# Designing a helical minibinder against a Paenibacillus protein

The surface covered by this binder was made mostly of loops, with a little helix and strand, and mixed prolines and hydrophobic side chains with polar and charged ones. It belonged to a copper amine oxidase-like N-terminal domain-containing protein from Paenibacillus.

Target sequence: MTVIINGGRTFPNVTQAYRVPFRPGLTIYQALAETGAVRFNFNGQIVSVSGVPIGGRTTYQLQLNGRVIPASLLSFPVQRNDSVALVLIFNPILREEEGELAYEQDFLGSSSEQD

Starting binder, 94 residues: NEEEEELVERYRGAREIYEELREEFKDEIEQFFSRFPEIAIMFFIFAYERGLEIDEEVLKRVNRLARKIVKENKKLSEEEIEEIADRLIEEVYQ

Here is the predicted structure of the unmutated complex.
Amino acid sequence: MTVIINGGRTFPNVTQAYRVPFRPGLTIYQALAETGAVRFNFNGQIVSVSGVPIGGRTTYQLQLNGRVIPASLLSFPVQRNDSVALVLIFNPILREEEGELAYEQDFLGSSSEQD
Amino acid sequence: NEEEEELVERYRGAREIYEELREEFKDEIEQFFSRFPEIAIMFFIFAYERGLEIDEEVLKRVNRLARKIVKENKKLSEEEIEEIADRLIEEVYQ
């Protein structure tokens, strides 16, 4: 099966395809971990992709065979010919409203919360 | 081997059920999978294996029961996940 890191326009230097040996019961989480490019915290949340920290204005979109899936599916077993992608998103447009939320005002676009 | 192919099939079947239901029952599916991801996946696997139908009422009941059974312990073993999923199957489909 294949894992694709897509850095998009902001992180083009991390864009790379990885081949991961298939086995029955291999999860999306395990496939991402086996690339060596994806770091998880103790709660199983993605915190870095190819050295790019996840949080604040940098988030990711998880895809399975080109379809967006939620991170809640990370424990789902893959199929032999599956392609899993992490698409990095840097969102300068979704700054929070100014004022008391200004500490992330430059960029915001993550649904997965830091902390 | 043949055991491995059966495992692949059960995972494929469970994923098909998820994909069919996520568009129709989006709120219930997202609630279950977001809060109890590993248990939700195992519940779908067991339902597929046993030929049990998942509809909106099943999803509402399993969400309610899982909240009562699963506490703040976020680190569940594989055995605990399977035990809870099996219990949810028994209580929802009794």
């Amino acid at each position: 099966m294949t894992v694709i890191i897509n850095g998009g326009r902001t992180f083009p230097n991390v864009t790379q395809a990885y081949r991961v040996p298939f086995r029955p019961g291999l999860t999306i989480y395990q496939a991402l971990a086996e690339t060596g490019a994806v770091r998880f915290n103790f709660n199983g949340q993605i915190v870095s992709v190819s050295g790019v920290p996840i949080g604040g204005r940098t988030t990711y979109q998880l895809q399975l065979n080109g379809r967006v899936i939620p991170a809640s599916l990370l424990s789902f077993p893959v199929q032999r010919n599956d392609s899993v992608a992490l698409v990095l998103i840097f969102n300068p447009i979704l700054r929070e409203e100014e004022g008391e939320l200004a500490y992330e005002q430059d960029f915001l676009g993550s649904s997965s919360e830091q902390d | 081997n043949e055991e491995e192919e059966e495992l692949v099939e059960r995972y494929r079947g469970a994923r098909e059920i998820y994909e069919e239901l996520r568009e129709e029952f989006k709120d219930e599916i997202e609630q279950f999978f977001s809060r109890f991801p590993e248990i939700a996946i195992m519940f779908f696997i067991f339902a597929y294996e046993r030929g049990l139908e998942i509809d909106e009422e099943v999803l509402k009941r399993v969400n309610r029961l899982a909240r009562k059974i699963v506490k703040e312990n976020k680190k569940l073993s594989e055995e605990e996940i399977e035990e809870i999923a099996d219990r949810l199957i028994e209580e929802v489909y009794q």

All structures and outcomes below came from a structural model and, however plausible, remain untested predictions. Each round made a mutation in the binder and compared the result with the template, the best design up to that point.

## Round 1: Y18→W

Y18, in the binder's first helix, rested against target L73. With tryptophan there, predicted affinity fell. W18 reached target F76 as well as L73, and binder E30 met target P70, but binder V8 lost its hydrogen bond to the target's Q79 backbone and binder A14 left F76. The larger ring may have shifted the helix.

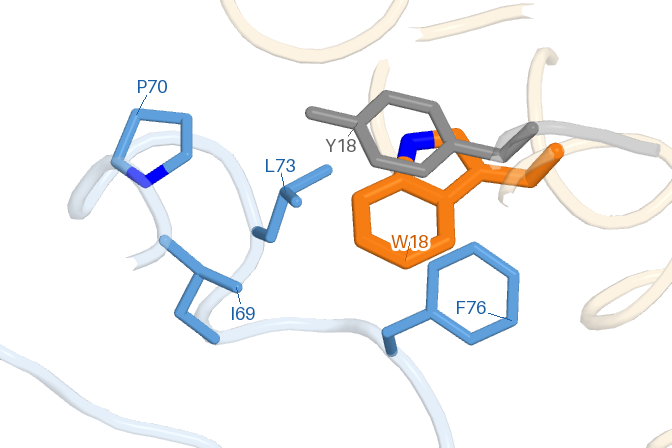
Y18→W near target I69, P70, L73 and F76, with the old side chain gray, the new one orange and target residues blue. Here and below, any dashes link polar atoms that lie close in one sampled model; only those that persist from model to model count as bonds in the text.

## Round 2: E5→R

E5, early in the first helix, had no steady contact with the target. Reversing its charge made predicted affinity fall sharply. The model could not place the variant with confidence, and the contacts did not explain why.

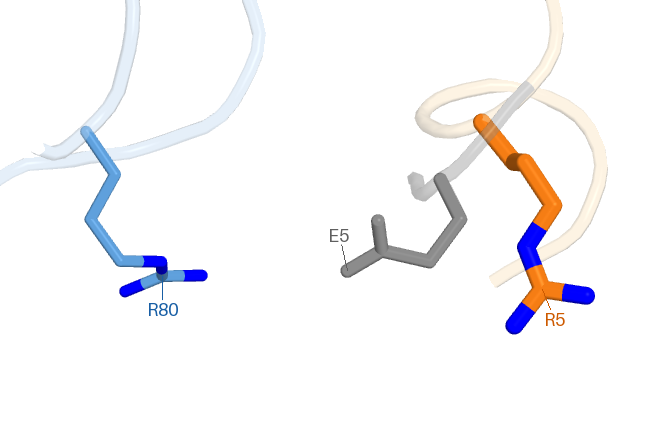
E5→R near target R80.

## Round 3: R12→Q

Binder R12 lay against target Q79. Glutamine brought a large fall in predicted affinity and left the binding position uncertain. Arginine's length or charge may have mattered.

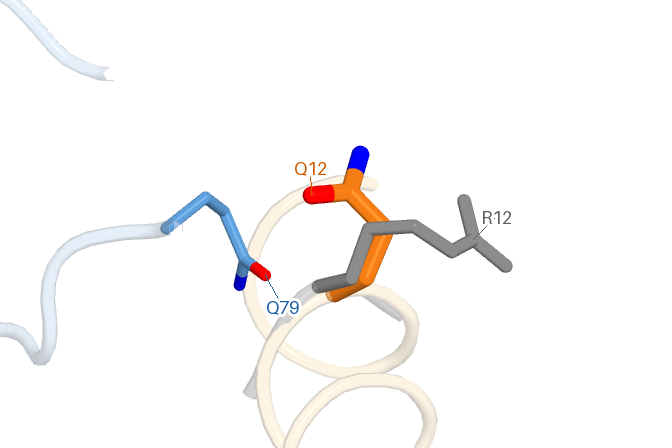
R12→Q beside target Q79.

## Round 4: Y11→M

The binder's Y11 lay between target G25 and P77. Predicted affinity fell steeply with methionine, and no reliable complex emerged. A flat ring suits glycine backbone and proline surfaces, which a flexible chain probably covered less well.

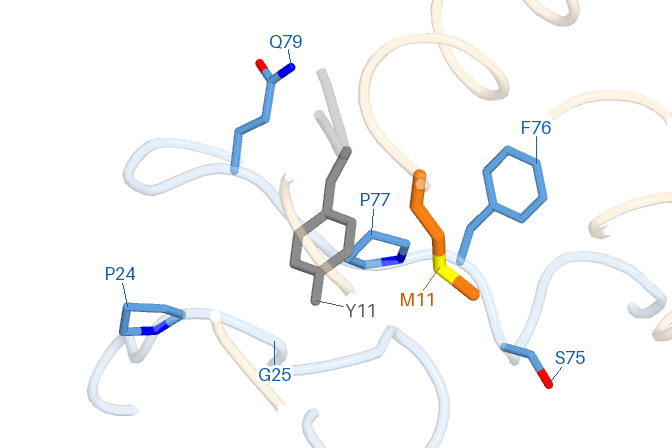
Y11→M among target P24, G25, S75, F76, P77 and Q79.

## Round 5: L7→G

L7, a turn earlier in the helix, touched target P24. On mutation to glycine, predicted affinity fell heavily and the docking became doubtful. Glycine removed the hydrophobic side chain and may also have loosened the helix.

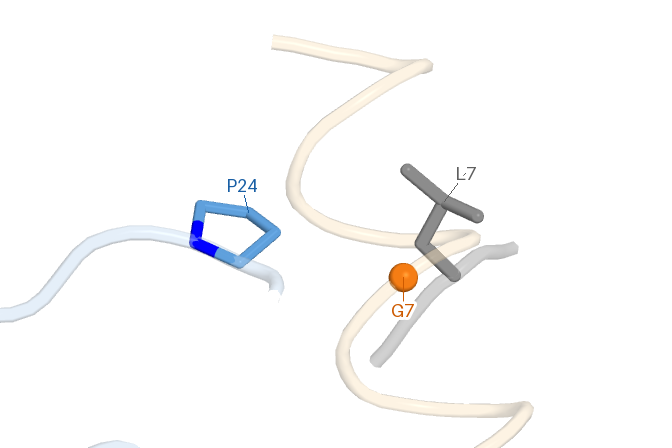
L7→G near target P24, with the variant superimposed on the template's pose.

## Round 6: R12→L

This mutation put a hydrophobic residue in place of the arginine that touched target Q79. Predicted affinity fell far below the template's, with no dependable binding position. Both leucine and glutamine were shorter and uncharged, so either property could have been responsible.

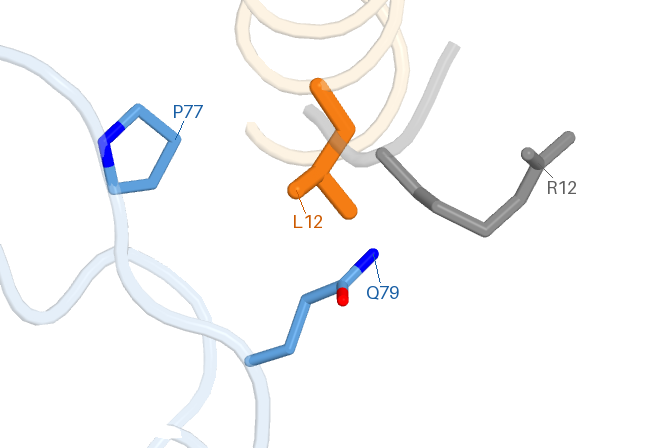
R12→L near target P77 and Q79.

## Round 7: E4→F

Binder E4 touched target P24 from the start of the first helix. Phenylalanine caused a steep fall in predicted affinity. The complex was too uncertain to show what the ring did, although aromatic rings often pair well with proline.

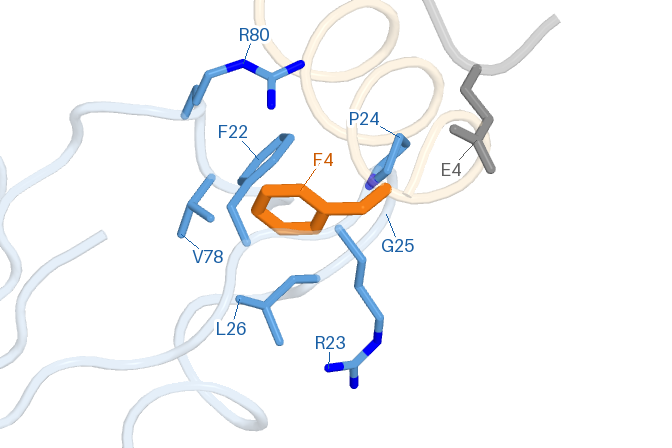
E4→F superimposed on the template's pose, near target F22, R23, P24, G25, L26, V78 and R80.

## Round 8: E19→W

E19, farther along the first helix, made no lasting target contact. With tryptophan, predicted affinity rose sharply. W19 settled against target R67 and I69, probably extending the interface, since its broad ring can cover both an arginine side chain and a branched hydrocarbon. This variant became the template.

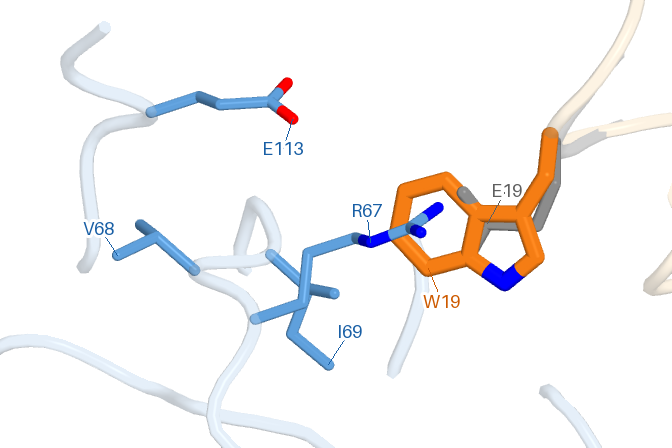
E19→W near target R67, V68, I69 and E113.

## Round 9: R15→Q

Binder R15 lay against target L64 and F76 and formed a salt bridge with target D82. Predicted affinity fell a long way with glutamine, and the model found no convincing placement. A shorter, neutral side chain could not supply the salt bridge, a likely cause.

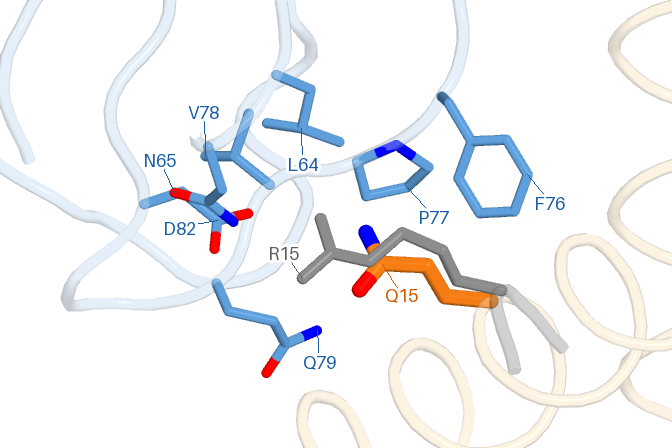
R15→Q among target L64, N65, F76, P77, V78, Q79 and D82.

## Round 10: V8→E

Binder V8 touched target F22 and P24 and was hydrogen-bonded to the backbone of target Q79. A large fall in predicted affinity followed the mutation. E8 kept F22 and formed a salt bridge with target R80, while binder L7 picked up contact with P24. However, position 8 lost both P24 and the hydrogen bond, and the new charge pair apparently could not replace valine's close fit.

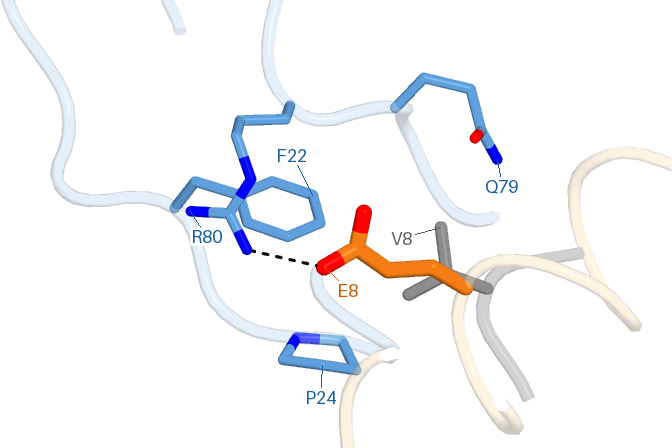
V8→E near target F22, P24, Q79 and R80.

## Round 11: E4→F

The mutation of round 7 was repeated on the template carrying W19, where E4 still touched target P24. Predicted affinity again fell sharply. This time F4 could be seen against P24, and binder R15 gained contact with target Q79. These contacts did not explain the loss, though glutamate may have helped by stabilizing the helix's N-terminal end.

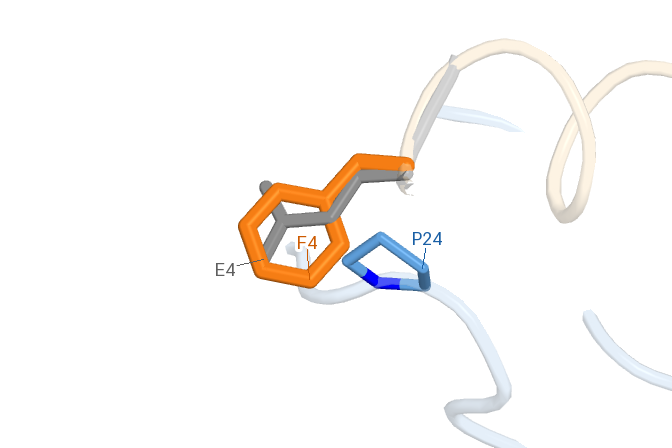
E4→F beside target P24.

## Round 12: W19→K

Lysine replaced the binder tryptophan that covered target R67 and I69. Predicted affinity fell steeply, and the binder's placement became unreliable. Like the original glutamate, lysine lacked a broad ring, and its charge may also have been repelled by R67.

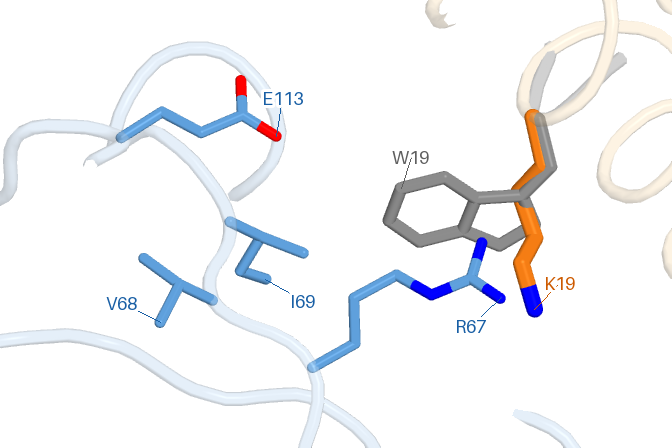
W19→K superimposed on the template's pose, near target R67, V68, I69 and E113.

## Round 13: P37→L

P37, in the binder's third helix, only grazed target S72. Leucine made predicted affinity fall greatly and gave no trustworthy complex. So light a contact hardly explained this, and proline may instead have been shaping the binder's backbone.

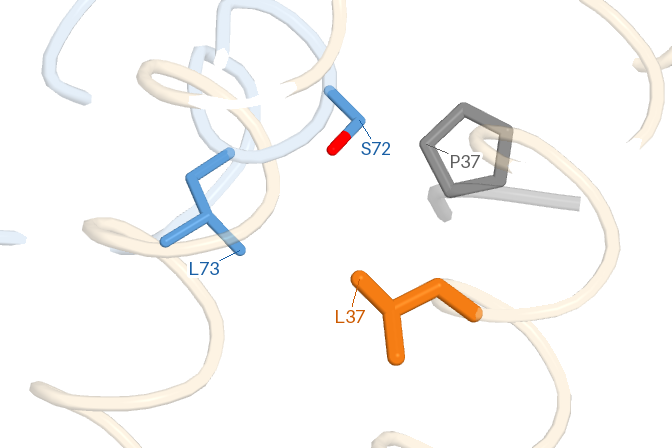
P37→L superimposed on the template's pose, near target S72 and L73.

## Round 14: R15→N

Asparagine replaced the arginine spanning target L64, F76 and D82. The fall in predicted affinity was large, and the docking was unresolved. Shorter still than glutamine and equally uncharged, asparagine presumably lacked both the reach and the attraction to D82.

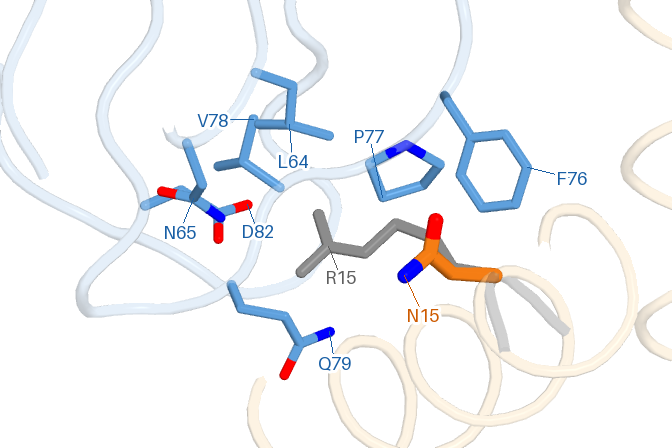
R15→N superimposed on the template's pose, among target L64, N65, F76, P77, V78, Q79 and D82.

## Round 15: E30→M

E30, in the binder's second helix, sat near the like charge of target E113. With methionine, predicted affinity fell sharply. M30 merely brushed target P70. Removing an apparent repulsion thus brought no net benefit, for reasons the contacts left unclear.

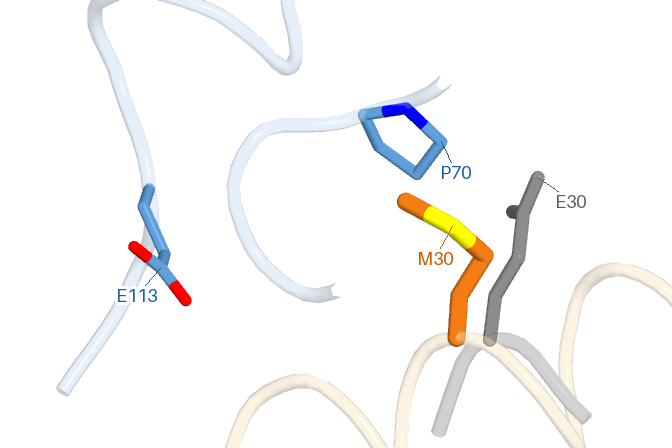
E30→M near target P70 and E113.

## Round 16: R15→F

Here an aromatic ring replaced the arginine that touched target L64 and F76 and paired with D82. Predicted affinity fell far, and the model gave no credible arrangement. Phenylalanine might have suited the hydrophobic neighbors, but it offered nothing to the aspartate.

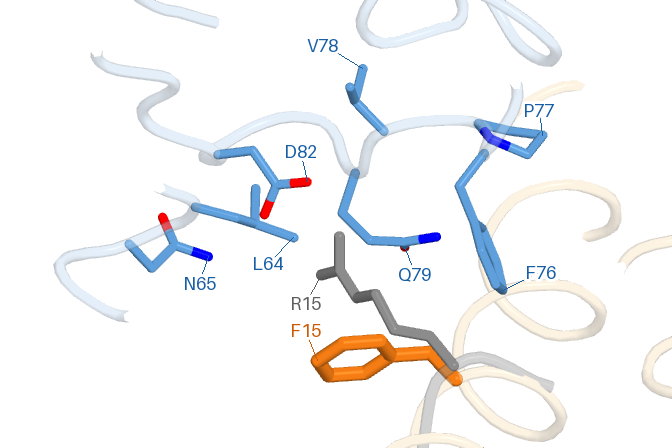
R15→F superimposed on the template's pose, among target L64, N65, F76, P77, V78, Q79 and D82.

## Round 17: I41→V

I41, in the binder's third helix, rested on target S75 and F76. When it was trimmed to valine, predicted affinity rose. V41 kept both partners, while binder W19 added target L73, binder R22 met target P70, and binder E30 formed a hydrogen bond with target S72. The smaller side chain may have let the helices settle closer to the target. V41 joined W19 in the template.

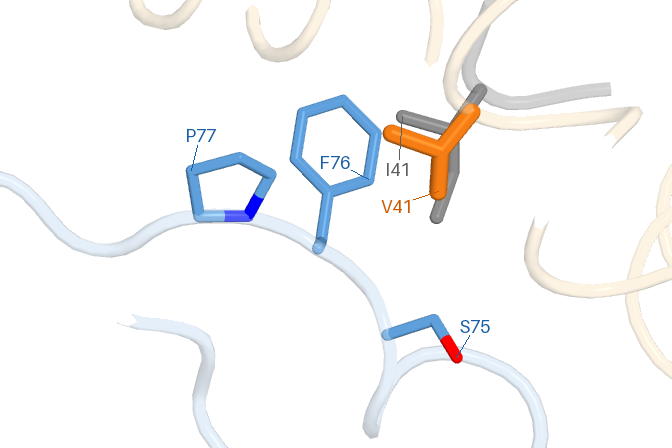
I41→V near target S75, F76 and P77.

## Round 18: R15→M

Methionine offered a long, flexible, uncharged substitute for the arginine at target L64, F76 and D82. Predicted affinity fell heavily, leaving the binding position in doubt. Every replacement tried here had removed the positive charge, which suggested that the salt bridge mattered, though arginine's shape may also have contributed.

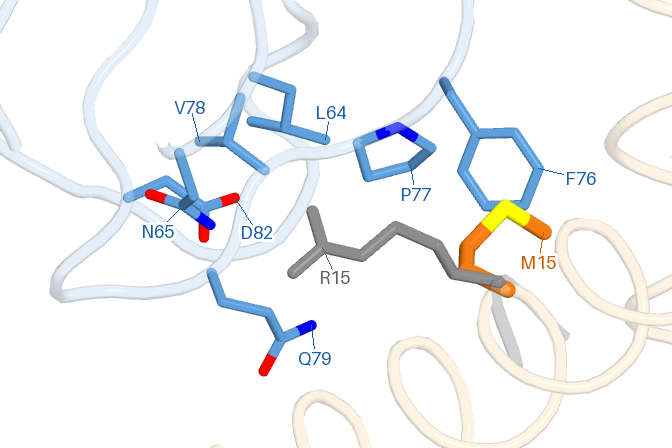
R15→M superimposed on the template's pose, among target L64, N65, F76, P77, V78, Q79 and D82.

## What the target wants from a binder

The best design carried E19→W and I41→V. Its predicted affinity was far above that of the start, and its interface was modelled with confidence.

Final binder: NEEEEELVERYRGAREIYWELREEFKDEIEQFFSRFPEIAVMFFIFAYERGLEIDEEVLKRVNRLARKIVKENKKLSEEEIEEIADRLIEEVYQ

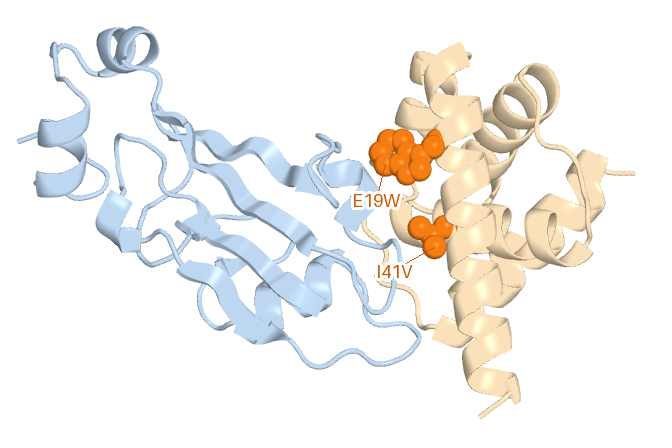
The final complex, with the target pale blue, the binder pale orange and side chains that differ from the start as orange spheres.

The predictions favored an interface carried mainly by the binder's first helix. They called for a compact hydrophobic V8 at target F22 and P24, an aromatic Y11 over G25 and P77, and the long, charged R12 beside Q79. Binder R15 supplied both contact with target L64 and F76 and a charge for D82. Farther along, tyrosine was preferred to tryptophan at binder position 18, against target L73, whereas the large ring of W19 suited target R67, I69 and L73. From the other helices, binder F33 and the small, branched V41 helped cover target F76.

The predictions disfavored neutral replacements for the binder's R12 and R15, glutamate at position 8, charged residues at 19 and glycine at 7. They also favored leaving binder E4, E5, E30 and P37 alone, since even residues with light or no target contact proved costly to replace with the side chains tried.